A helical minibinder on the sheet of a DUF1934 protein

The binder covered a stretch of beta strands and adjoining loops on a DUF1934 domain-containing protein from Bacillota. This surface mixed aromatic and aliphatic side chains with glutamines and acidic residues.

The target had the sequence: MSDKKGISMRIKVLGQQFDSDNNKIDEIQLITDATIKNENGLFIIDYTESSENANDNVTTRLRVTEKKLIMTKLSMVSSTLEFEVDNKYHSIYSTIYGDFKMIISTMEYNYNLNKDGVGDIYLKYMVNLGDGEPYSNALQISLYE

The starting binder, three helices in 65 residues, was: MDEKDERYERFIEFVKLFRKRFKNNPGSKGLIKKFEKALEKVKNGDEDFEEVLKKFIAYFFFLTN

A model of the two together, with the target as the first chain:
């Protein structure tokens, strides 16, 4: 009686950080299981980052279209970030040190998912904290069987 | 008691907590050492504290998002 909801897949999330001269200075990778569903061209992708302490697990939901990616992190402190070229995203970034005014500027967004959600998403964005020099970040998301 | 000294000490504690939480992330190890070195330069007046803080918070955002 229930509909099939999501399809199980593998997800690779590769984050890269760049300096002001566009040299890569760090990267971090997560490979884990994800579920994907397609609701009329809106892909909903869920995955969990496990830690040694299960209470510290972070669940991420990506809502993805051809032009926009919305990332929601669900933990003890939930956050939502929006990535869209030509649309600056304003937020307050809360840390244990304090709250920081944040602006995300999406410089590149490339979307190549088939109807089953297999493929790649790439975004490159800048994060500004006040009037300082920003760091550039890239996120390469690969969905595969 | 100097307010700048208090902010510096709080930031040192934040970097230590961050190191403990992300000690198993090999990509972060080298950068944490660079931030710890930068904090020594701040103490000696060779670096601006606010610039170091902003860079660390941007890196913390990168690791957690």
């Amino acid at each position: 009686m229930s509909d099939k909801k999501g399809i199980s897949m593998r997800i690779k999330v590769l984050g890269q950080q760049f300096d002001s001269d566009n040299n890569k200075i760090d990267e971090i990778q997560l490979i884990t299981d994800a579920t994907i569903k397609n609701e009329n061209g809106l892909f909903i992708i869920d995955y969990t980052e496990s830690s040694e302490n299960a209470n510290d697990n972070v669940t991420t939901r990506l809502r993805v279209t051809e032009k926009k990616l919305i990332m929601t992190k669900l933990s003890m402190v939930s956050s939502t970030l929006e990535f869209e070229v030509d649309n600056k995203y304003h937020s307050i970034y809360s840390t244990i040190y304090g709250d920081f005014k944040m602006i995300i500027s999406t410089m590149e967004y490339n979307y190549n998912l088939n109807k089953d959600g297999v493929g790649d998403i790439y975004l490159k964005y800048m994060v500004n904290l006040g009037d300082g020099e920003p760091y550039s970040n890239a996120l390469q998301i690969s969905l595969y069987e | 008691m100097d307010e700048k000294d208090e902010r510096y000490e709080r930031f040192i504690e934040f970097v230590k907590l961050f190191r403990k939480r992300f000690k198993n992330n090999p990509g972060s190890k080298g950068l944490i050492k660079k931030f710890e070195k930068a904090l020594e330069k701040v103490k000696n007046g060779d670096e601006d504290f606010e610039e170091v803080l902003k860079k660390f918070i941007a890196y913390f955002f990168f690791l957690t998002n």

All structures and binding outcomes here came from prediction, and none was measured. In the starting model, binder helix 3 lay against target strands bearing Tyr93, Phe100 and Val127, while helix 1 met the target loop containing Ile96 and Tyr97. In each round, a script mutated the best design so far, called the reference, and the variant was compared with it.

Round 1 changed binder Ala58 to Gln and Phe61 to Leu, both in helix 3. The alanine had rested on target Tyr135, and the phenylalanine on Leu81, Tyr93, Met102 and Val127. The variant scored below the reference and could not be placed reliably on the target. Leucine may have underfilled the ring's hydrophobic site, although the pairing left the cause open.

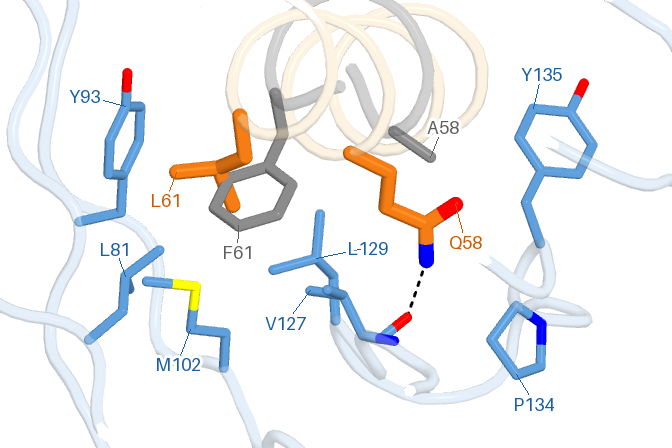
Binder Ala58 to Gln and Phe61 to Leu near target Tyr93, Val127 and Tyr135, with old side chains gray, new ones orange and target residues blue. The close-ups each come from a single predicted structure, whose polar contacts are dashed; a bond that most other predictions lack is treated as absent in the text.

Round 2 changed binder Phe11 to Trp in helix 1, where the phenyl ring had grazed target Tyr97. The mutation was predicted to destabilize the complex. No dependable binding geometry emerged, so poor accommodation of the larger indole was only a possibility.

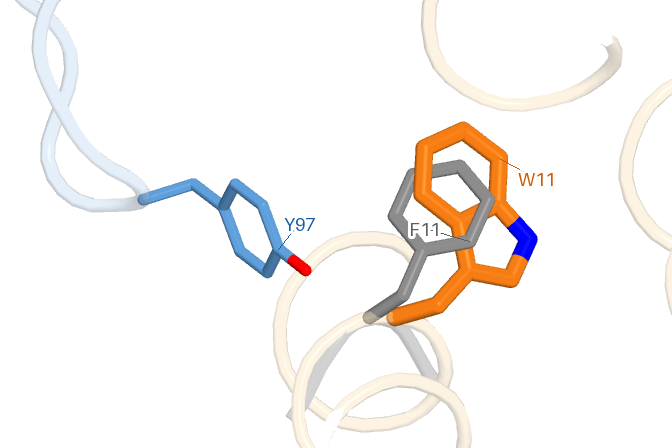
Binder Phe11 to Trp beside target Tyr97, overlaid on the earlier pose.

Round 3 combined binder Phe62 to Tyr with Asn65 to Tyr. Phe62, in helix 3, had covered target Gly15, Gln16, Gln17, Asp26, Ile28 and Asn137, and the terminal Asn65 had touched target Leu81. The pair was inferior by the score, and its placement was uncertain. Either the added hydroxyl or the bulkier terminus could have been responsible.

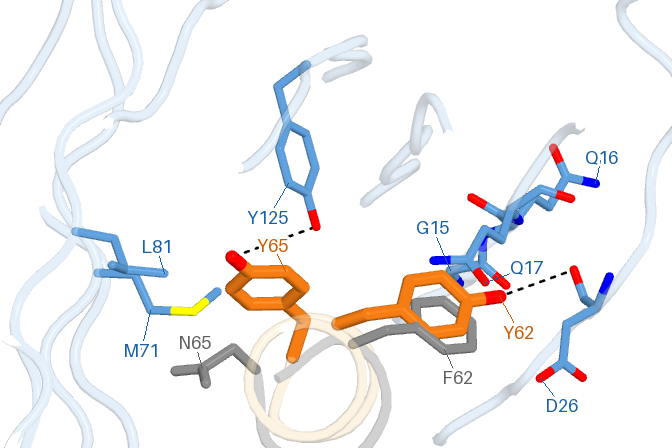
Binder Phe62 to Tyr and Asn65 to Tyr near target Gln17, Asp26 and Leu81.

Round 4 changed binder Phe11 to Tyr, at the edge of target Tyr97, and Lys55 to Glu, where helix 3 had leaned on target Tyr135. Binding was predicted to diminish. The charge reversal may have been unwelcome near acidic target residues, but the model was too uncertain to show this.

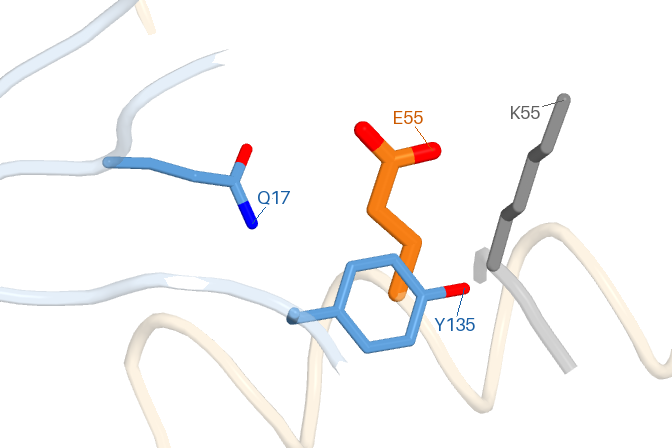
Binder Lys55 to Glu with target Gln17 and Tyr135.

Round 5 made binder Leu17 to Met in helix 1 and Leu31 to Ile in helix 2. The first leucine had brushed target Ile96, and the second had lain against Asp26. The variant scored about level with the reference and was not kept. Both exchanges preserved hydrophobic character, though their contacts could not be assigned.

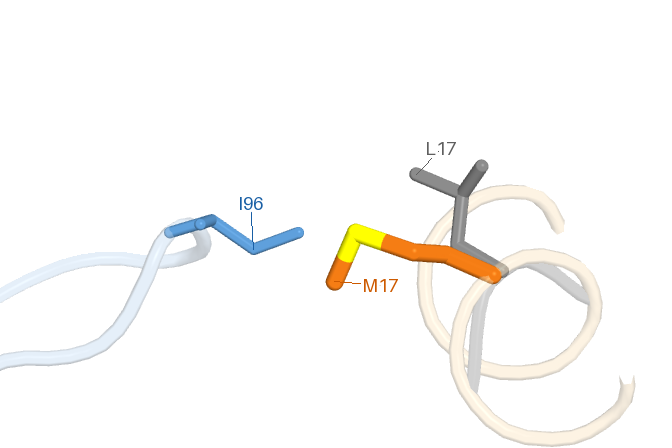
Binder Leu17 to Met beside target Ile96, overlaid on the earlier pose.

Round 6 changed binder Gly27 to Lys in helix 2 and Thr64 to Ile in helix 3. The glycine had just reached target Asp26 and Glu27, while the threonine had hydrogen-bonded to target Tyr93. The pair scored below the reference, with no convincing arrangement of the chains. Crowding by lysine and loss of the threonine hydroxyl were both plausible causes.

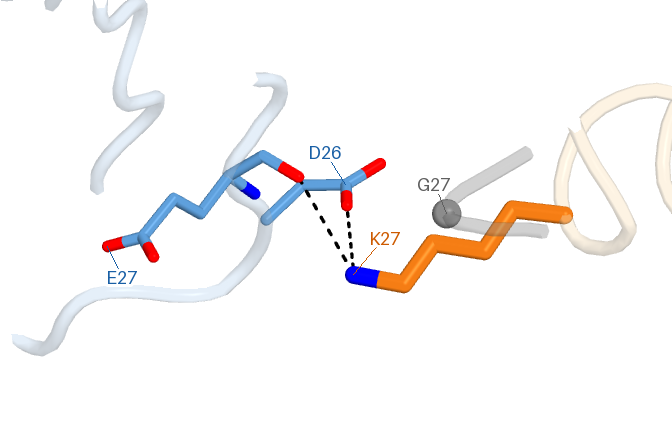
Binder Gly27 to Lys with target Asp26 and Glu27.

Round 7 changed binder Asn65 to Glu, at the chain end resting on target Leu81. This was predicted to destabilize the complex. The new contacts were unresolved, but a carboxylate may have been costlier than a neutral amide beside a hydrophobic residue.

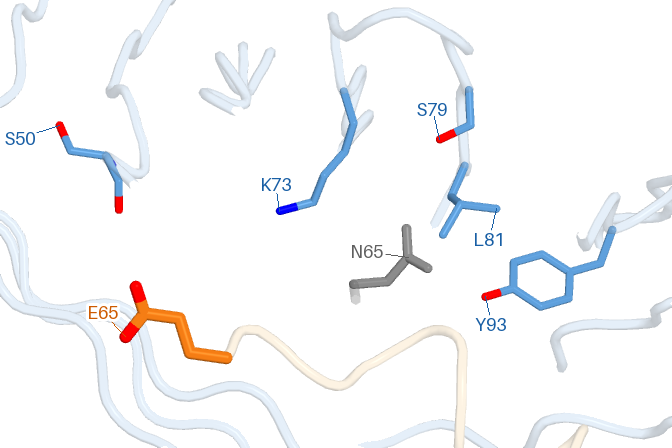
Binder Asn65 to Glu near target Lys73, Ser79, Leu81 and Tyr93, overlaid on the earlier pose.

Round 8 changed binder Ile57 to Val in helix 3, where isoleucine had touched target Tyr93, Phe100 and Leu129. Predicted binding was essentially unchanged, and isoleucine stayed. Valine kept both aromatic partners but no longer reached Leu129, suggesting that this contact mattered little.

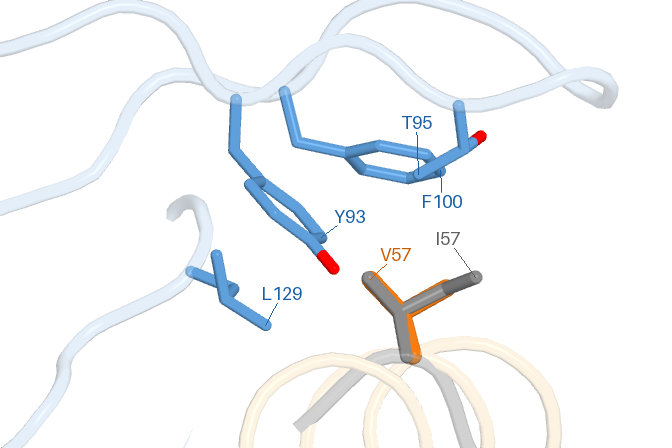
Binder Ile57 to Val among target Tyr93, Phe100 and Leu129.

Round 9 made binder Gly27 to Ser, at the fringe of target Asp26 and Glu27. The variant roughly tied with the reference and was set aside. Serine touched target Ile28, and binder Lys23 gained a salt bridge to target Glu52, but helix 3 lost some packing on target Tyr135 and Leu129. The gains and losses may have cancelled.

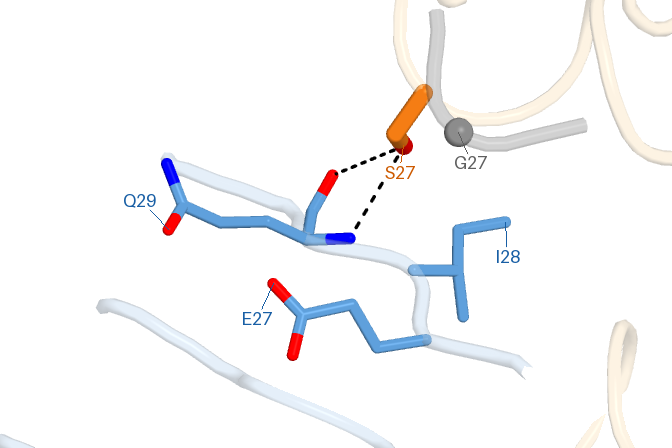
Binder Gly27 to Ser near target Glu27 and Ile28, with the old binder overlaid on the new pose.

Round 10 paired binder Phe11 to Tyr with Lys55 to Phe, replacing a light contact with target Tyr97 and packing against Tyr135. The result was inferior by the score and lacked a trustworthy pose. Its shared mutation with round 4 cast suspicion on binder Tyr11, but both variants had also given up Lys55.

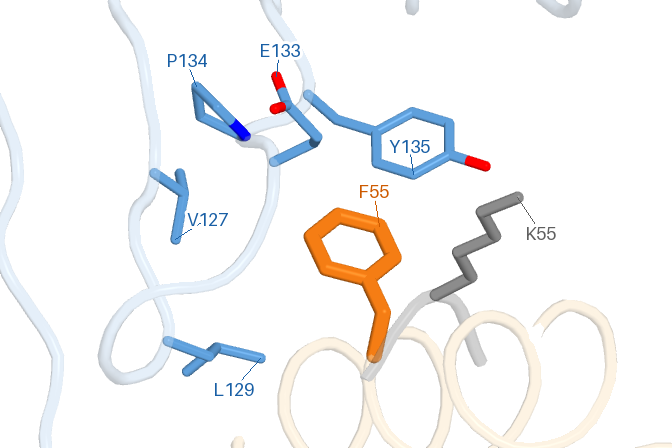
Binder Lys55 to Phe near target Leu129 and Tyr135, overlaid on the earlier pose.

Round 11 changed binder Phe14 to Trp in helix 1 and Asn25 to His in the following loop. The phenylalanine had lain on target Ile96 and Tyr97, and the asparagine had skimmed Ile28. The pair was predicted to boost binding and became the reference. Tryptophan extended its coverage to target Thr95, histidine settled against Ile28, and binder Lys23 formed a salt bridge with target Glu52. Broader packing probably helped, though neither mutation could be credited alone.

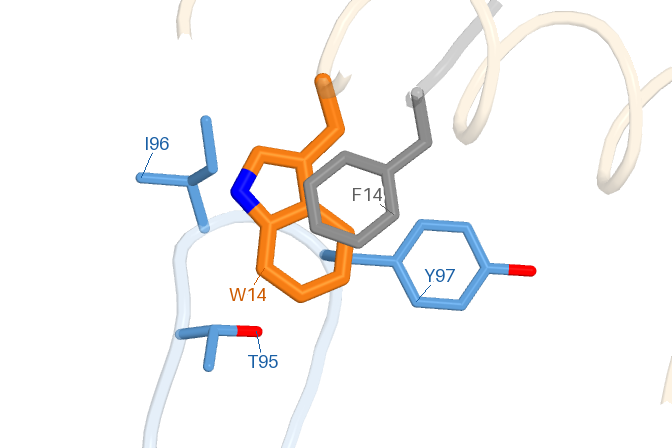
Binder Phe14 to Trp against target Thr95, Ile96 and Tyr97.

Round 12 changed binder Phe60 to Glu in helix 3, removing a ring that had pressed against target Tyr93. The variant scored above the reference and replaced it. Glutamate hydrogen-bonded to that tyrosine, whose hydroxyl may have been better served by an acceptor than by a nonpolar ring. Packing also shifted elsewhere, with binder Leu53 reaching target Phe100 and binder Phe62 leaving target Ile28.

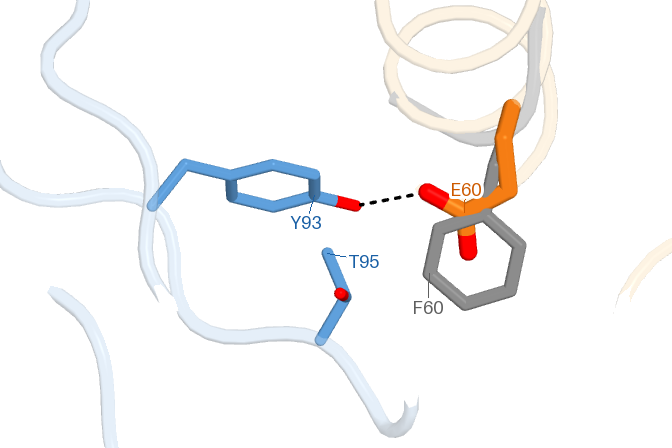
Binder Phe60 to Glu with target Tyr93 and Thr95.

Round 13 combined binder Trp14 to Phe with Phe61 to Leu. The tryptophan had spanned target Thr95 through Tyr97, and Phe61 had sat among target Leu81, Tyr93, Met102, Tyr125 and Val127. The variant scored far below the reference and had no credible placement. Shrinking two aromatic anchors at once likely removed too much packing.

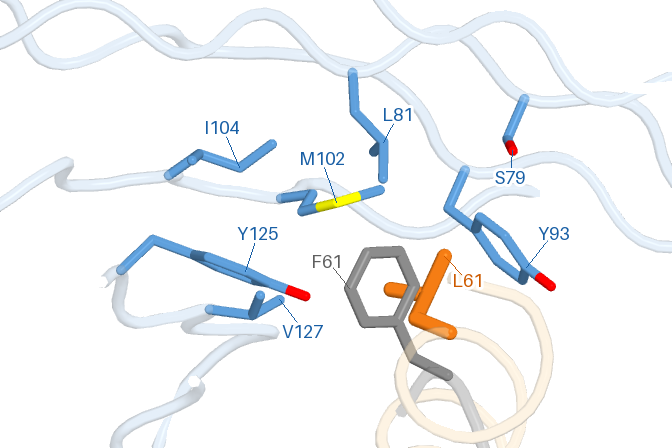
Binder Phe61 to Leu among target Leu81, Tyr93, Met102 and Val127.

Round 14 made binder Phe11 to Leu, where the ring had by then settled against target Tyr97. The mutation was predicted to diminish binding. Leucine scarcely reached the tyrosine, and binder Leu53 lost target Phe100. Together with round 2, this suggested that phenylalanine fitted better than either a smaller or a larger side chain.

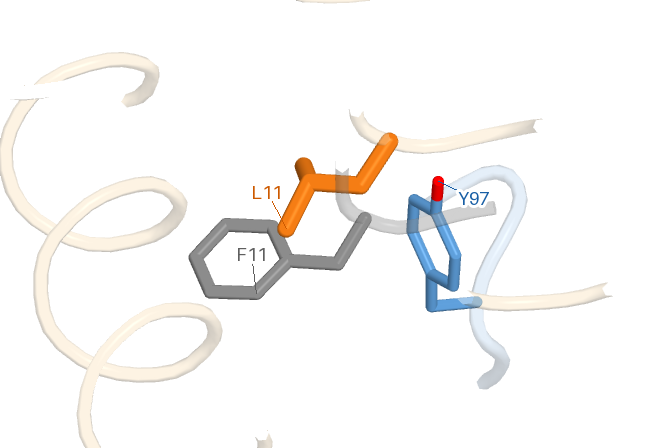
Binder Phe11 to Leu beside target Tyr97.

Round 15 changed binder Ala58 to Gln, at a position whose backbone hydrogen-bonded to target Gln17. The mutation was predicted to stabilize the complex and was carried forward. Glutamine kept that bond, lay against target Tyr135, and hydrogen-bonded to the backbone of target Val127 and Glu133. Its amide probably satisfied available main-chain groups. This pointed toward binder Leu61 as the liability in round 1, although the background had since changed.

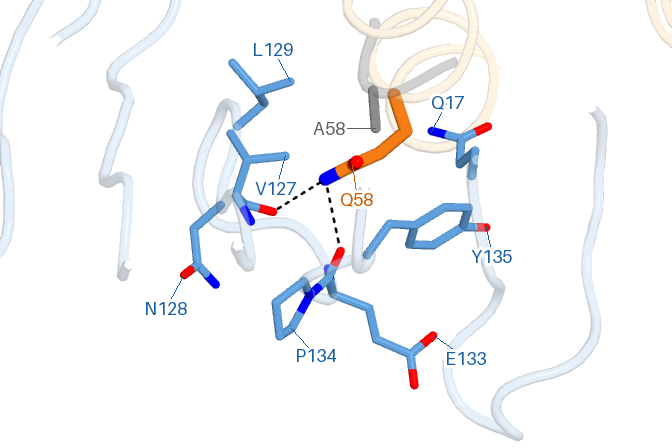
Binder Ala58 to Gln with target Gln17, Val127, Glu133 and Tyr135.

Round 16 changed binder Gln58 to Leu, replacing the amide that had engaged the backbone of target Val127 and Glu133. The variant was inferior by the score. Leucine retained the backbone bond to target Gln17 and touched Val127, Leu129 and Tyr135, but this packing apparently did not repay the lost side-chain hydrogen bonds.

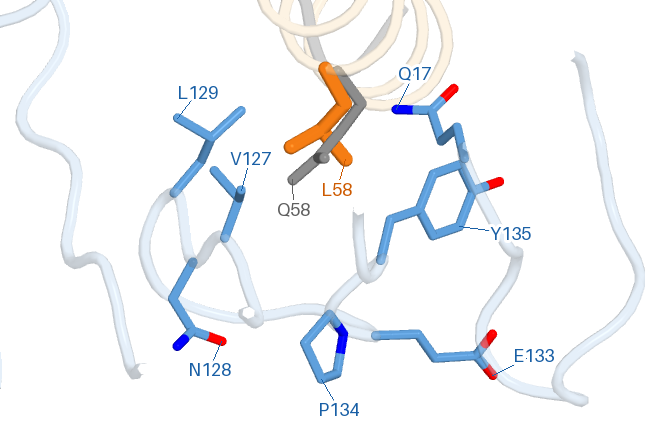
Binder Gln58 to Leu with target Val127, Leu129 and Tyr135.

Round 17 made binder Glu13 to Ala and Asn65 to Leu. The glutamate, in helix 1, had no lasting target contact, while the asparagine by then hydrogen-bonded to target Ser79 and Tyr93 and touched Leu81. Predicted binding diminished sharply. Alanine likewise found no partner. Leucine moved to target Met71, Phe83 and Tyr125, with a backbone bond to Lys73, and binder Arg7 and Arg10 lost their hold on target Tyr97. Loss of the asparagine's hydrogen bonds was a plausible cause, though not an isolated one.

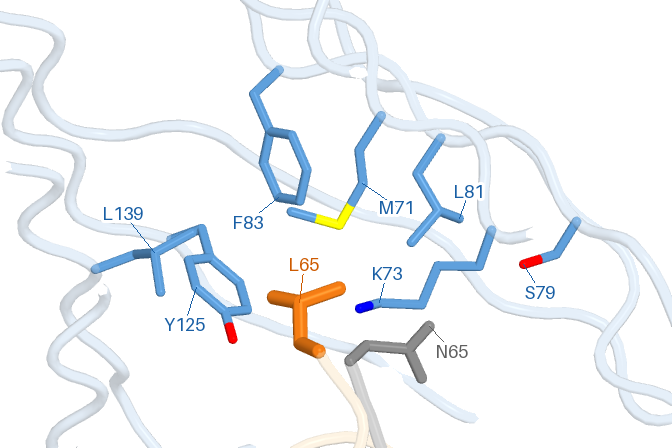
Binder Asn65 to Leu near target Met71, Lys73, Ser79 and Phe83.

Round 18 changed binder Asn65 to Ile alone, again replacing the partner of target Ser79, Tyr93 and Leu81. The variant scored far below the reference. Isoleucine lay against target Met71, Phe83 and Leu139, and its backbone bonded to Lys73. A hydrophobic substitution here was thus enough for a large penalty, probably because the new packing could not stand in for the amide's bonds.

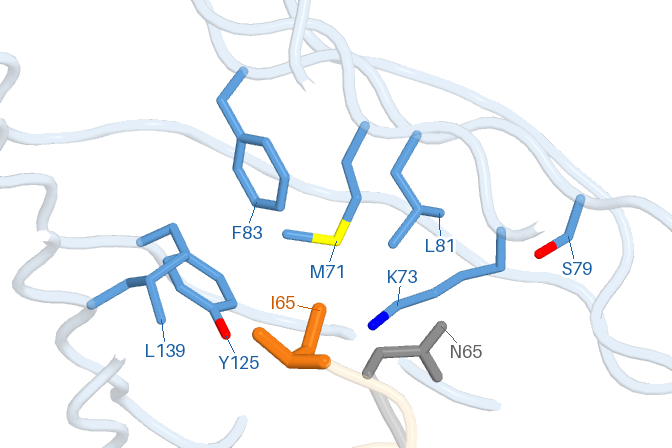
Binder Asn65 to Ile near target Met71, Lys73, Phe83 and Leu139.

Round 19 combined binder Phe11 to Trp with Phe62 to Tyr. The first ring had rested on target Tyr97, and the second had bridged target Gly15 through Gln17 and Asp26 through Ile28. The pair was predicted to destabilize the complex greatly, and no reliable geometry was available to explain why. Both mutations had appeared in earlier inferior variants, but only the tryptophan had been tested alone.

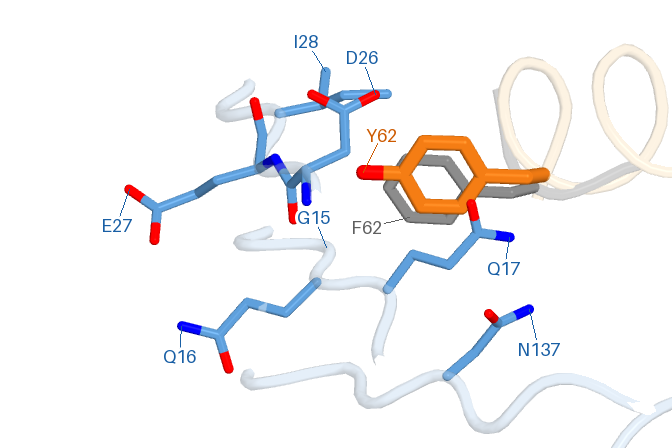
Binder Phe62 to Tyr over target Gly15, Gln17, Asp26 and Ile28.

The best design was the one from round 15, carrying Phe14 to Trp, Asn25 to His, Ala58 to Gln and Phe60 to Glu. It scored far above the starting binder, and its interface was predicted with confidence.

Its sequence was: MDEKDERYERFIEWVKLFRKRFKNHPGSKGLIKKFEKALEKVKNGDEDFEEVLKKFIQYEFFLTN

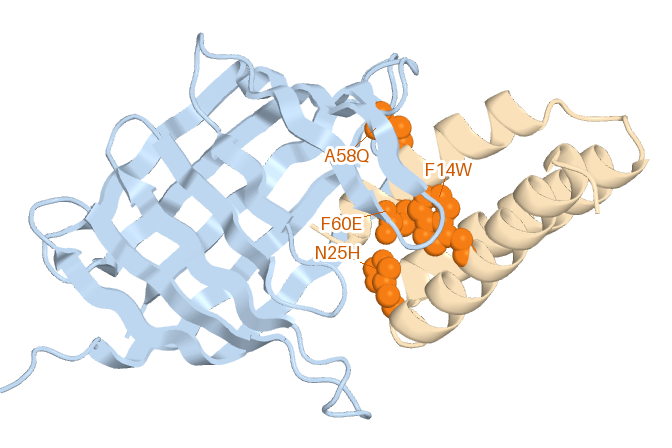
The whole final complex, with the target pale blue, the binder pale orange and the side chains that differ from the start as orange spheres.

Overall, the predictions favored a binder that laid a hydrophobic face of helix 3 on the target strands. Binder Phe61 filled the patch around target Leu81, Met102 and Val127, and binder Phe62 covered the strands bearing target Gly15 and Asp26, although both rings were only ever replaced alongside another mutation. Binder position 57 accepted isoleucine or valine. On helix 1, the favored partners for the target's Ile96 and Tyr97 loop were phenylalanine at binder position 11 and tryptophan at 14, the latter introduced together with histidine at 25.

Around this core, the predictions favored specific hydrogen-bonding side chains: binder Gln58 for the target backbone at Val127 and Glu133, binder Glu60 for target Tyr93, and binder Asn65 for target Ser79 and Tyr93. They disfavored the hydrophobic alternatives tried at those positions, an acid at 65, and resizing the side chain at 11. On this surface, added nonpolar contact was a poor predicted trade for a well-placed hydrogen bond.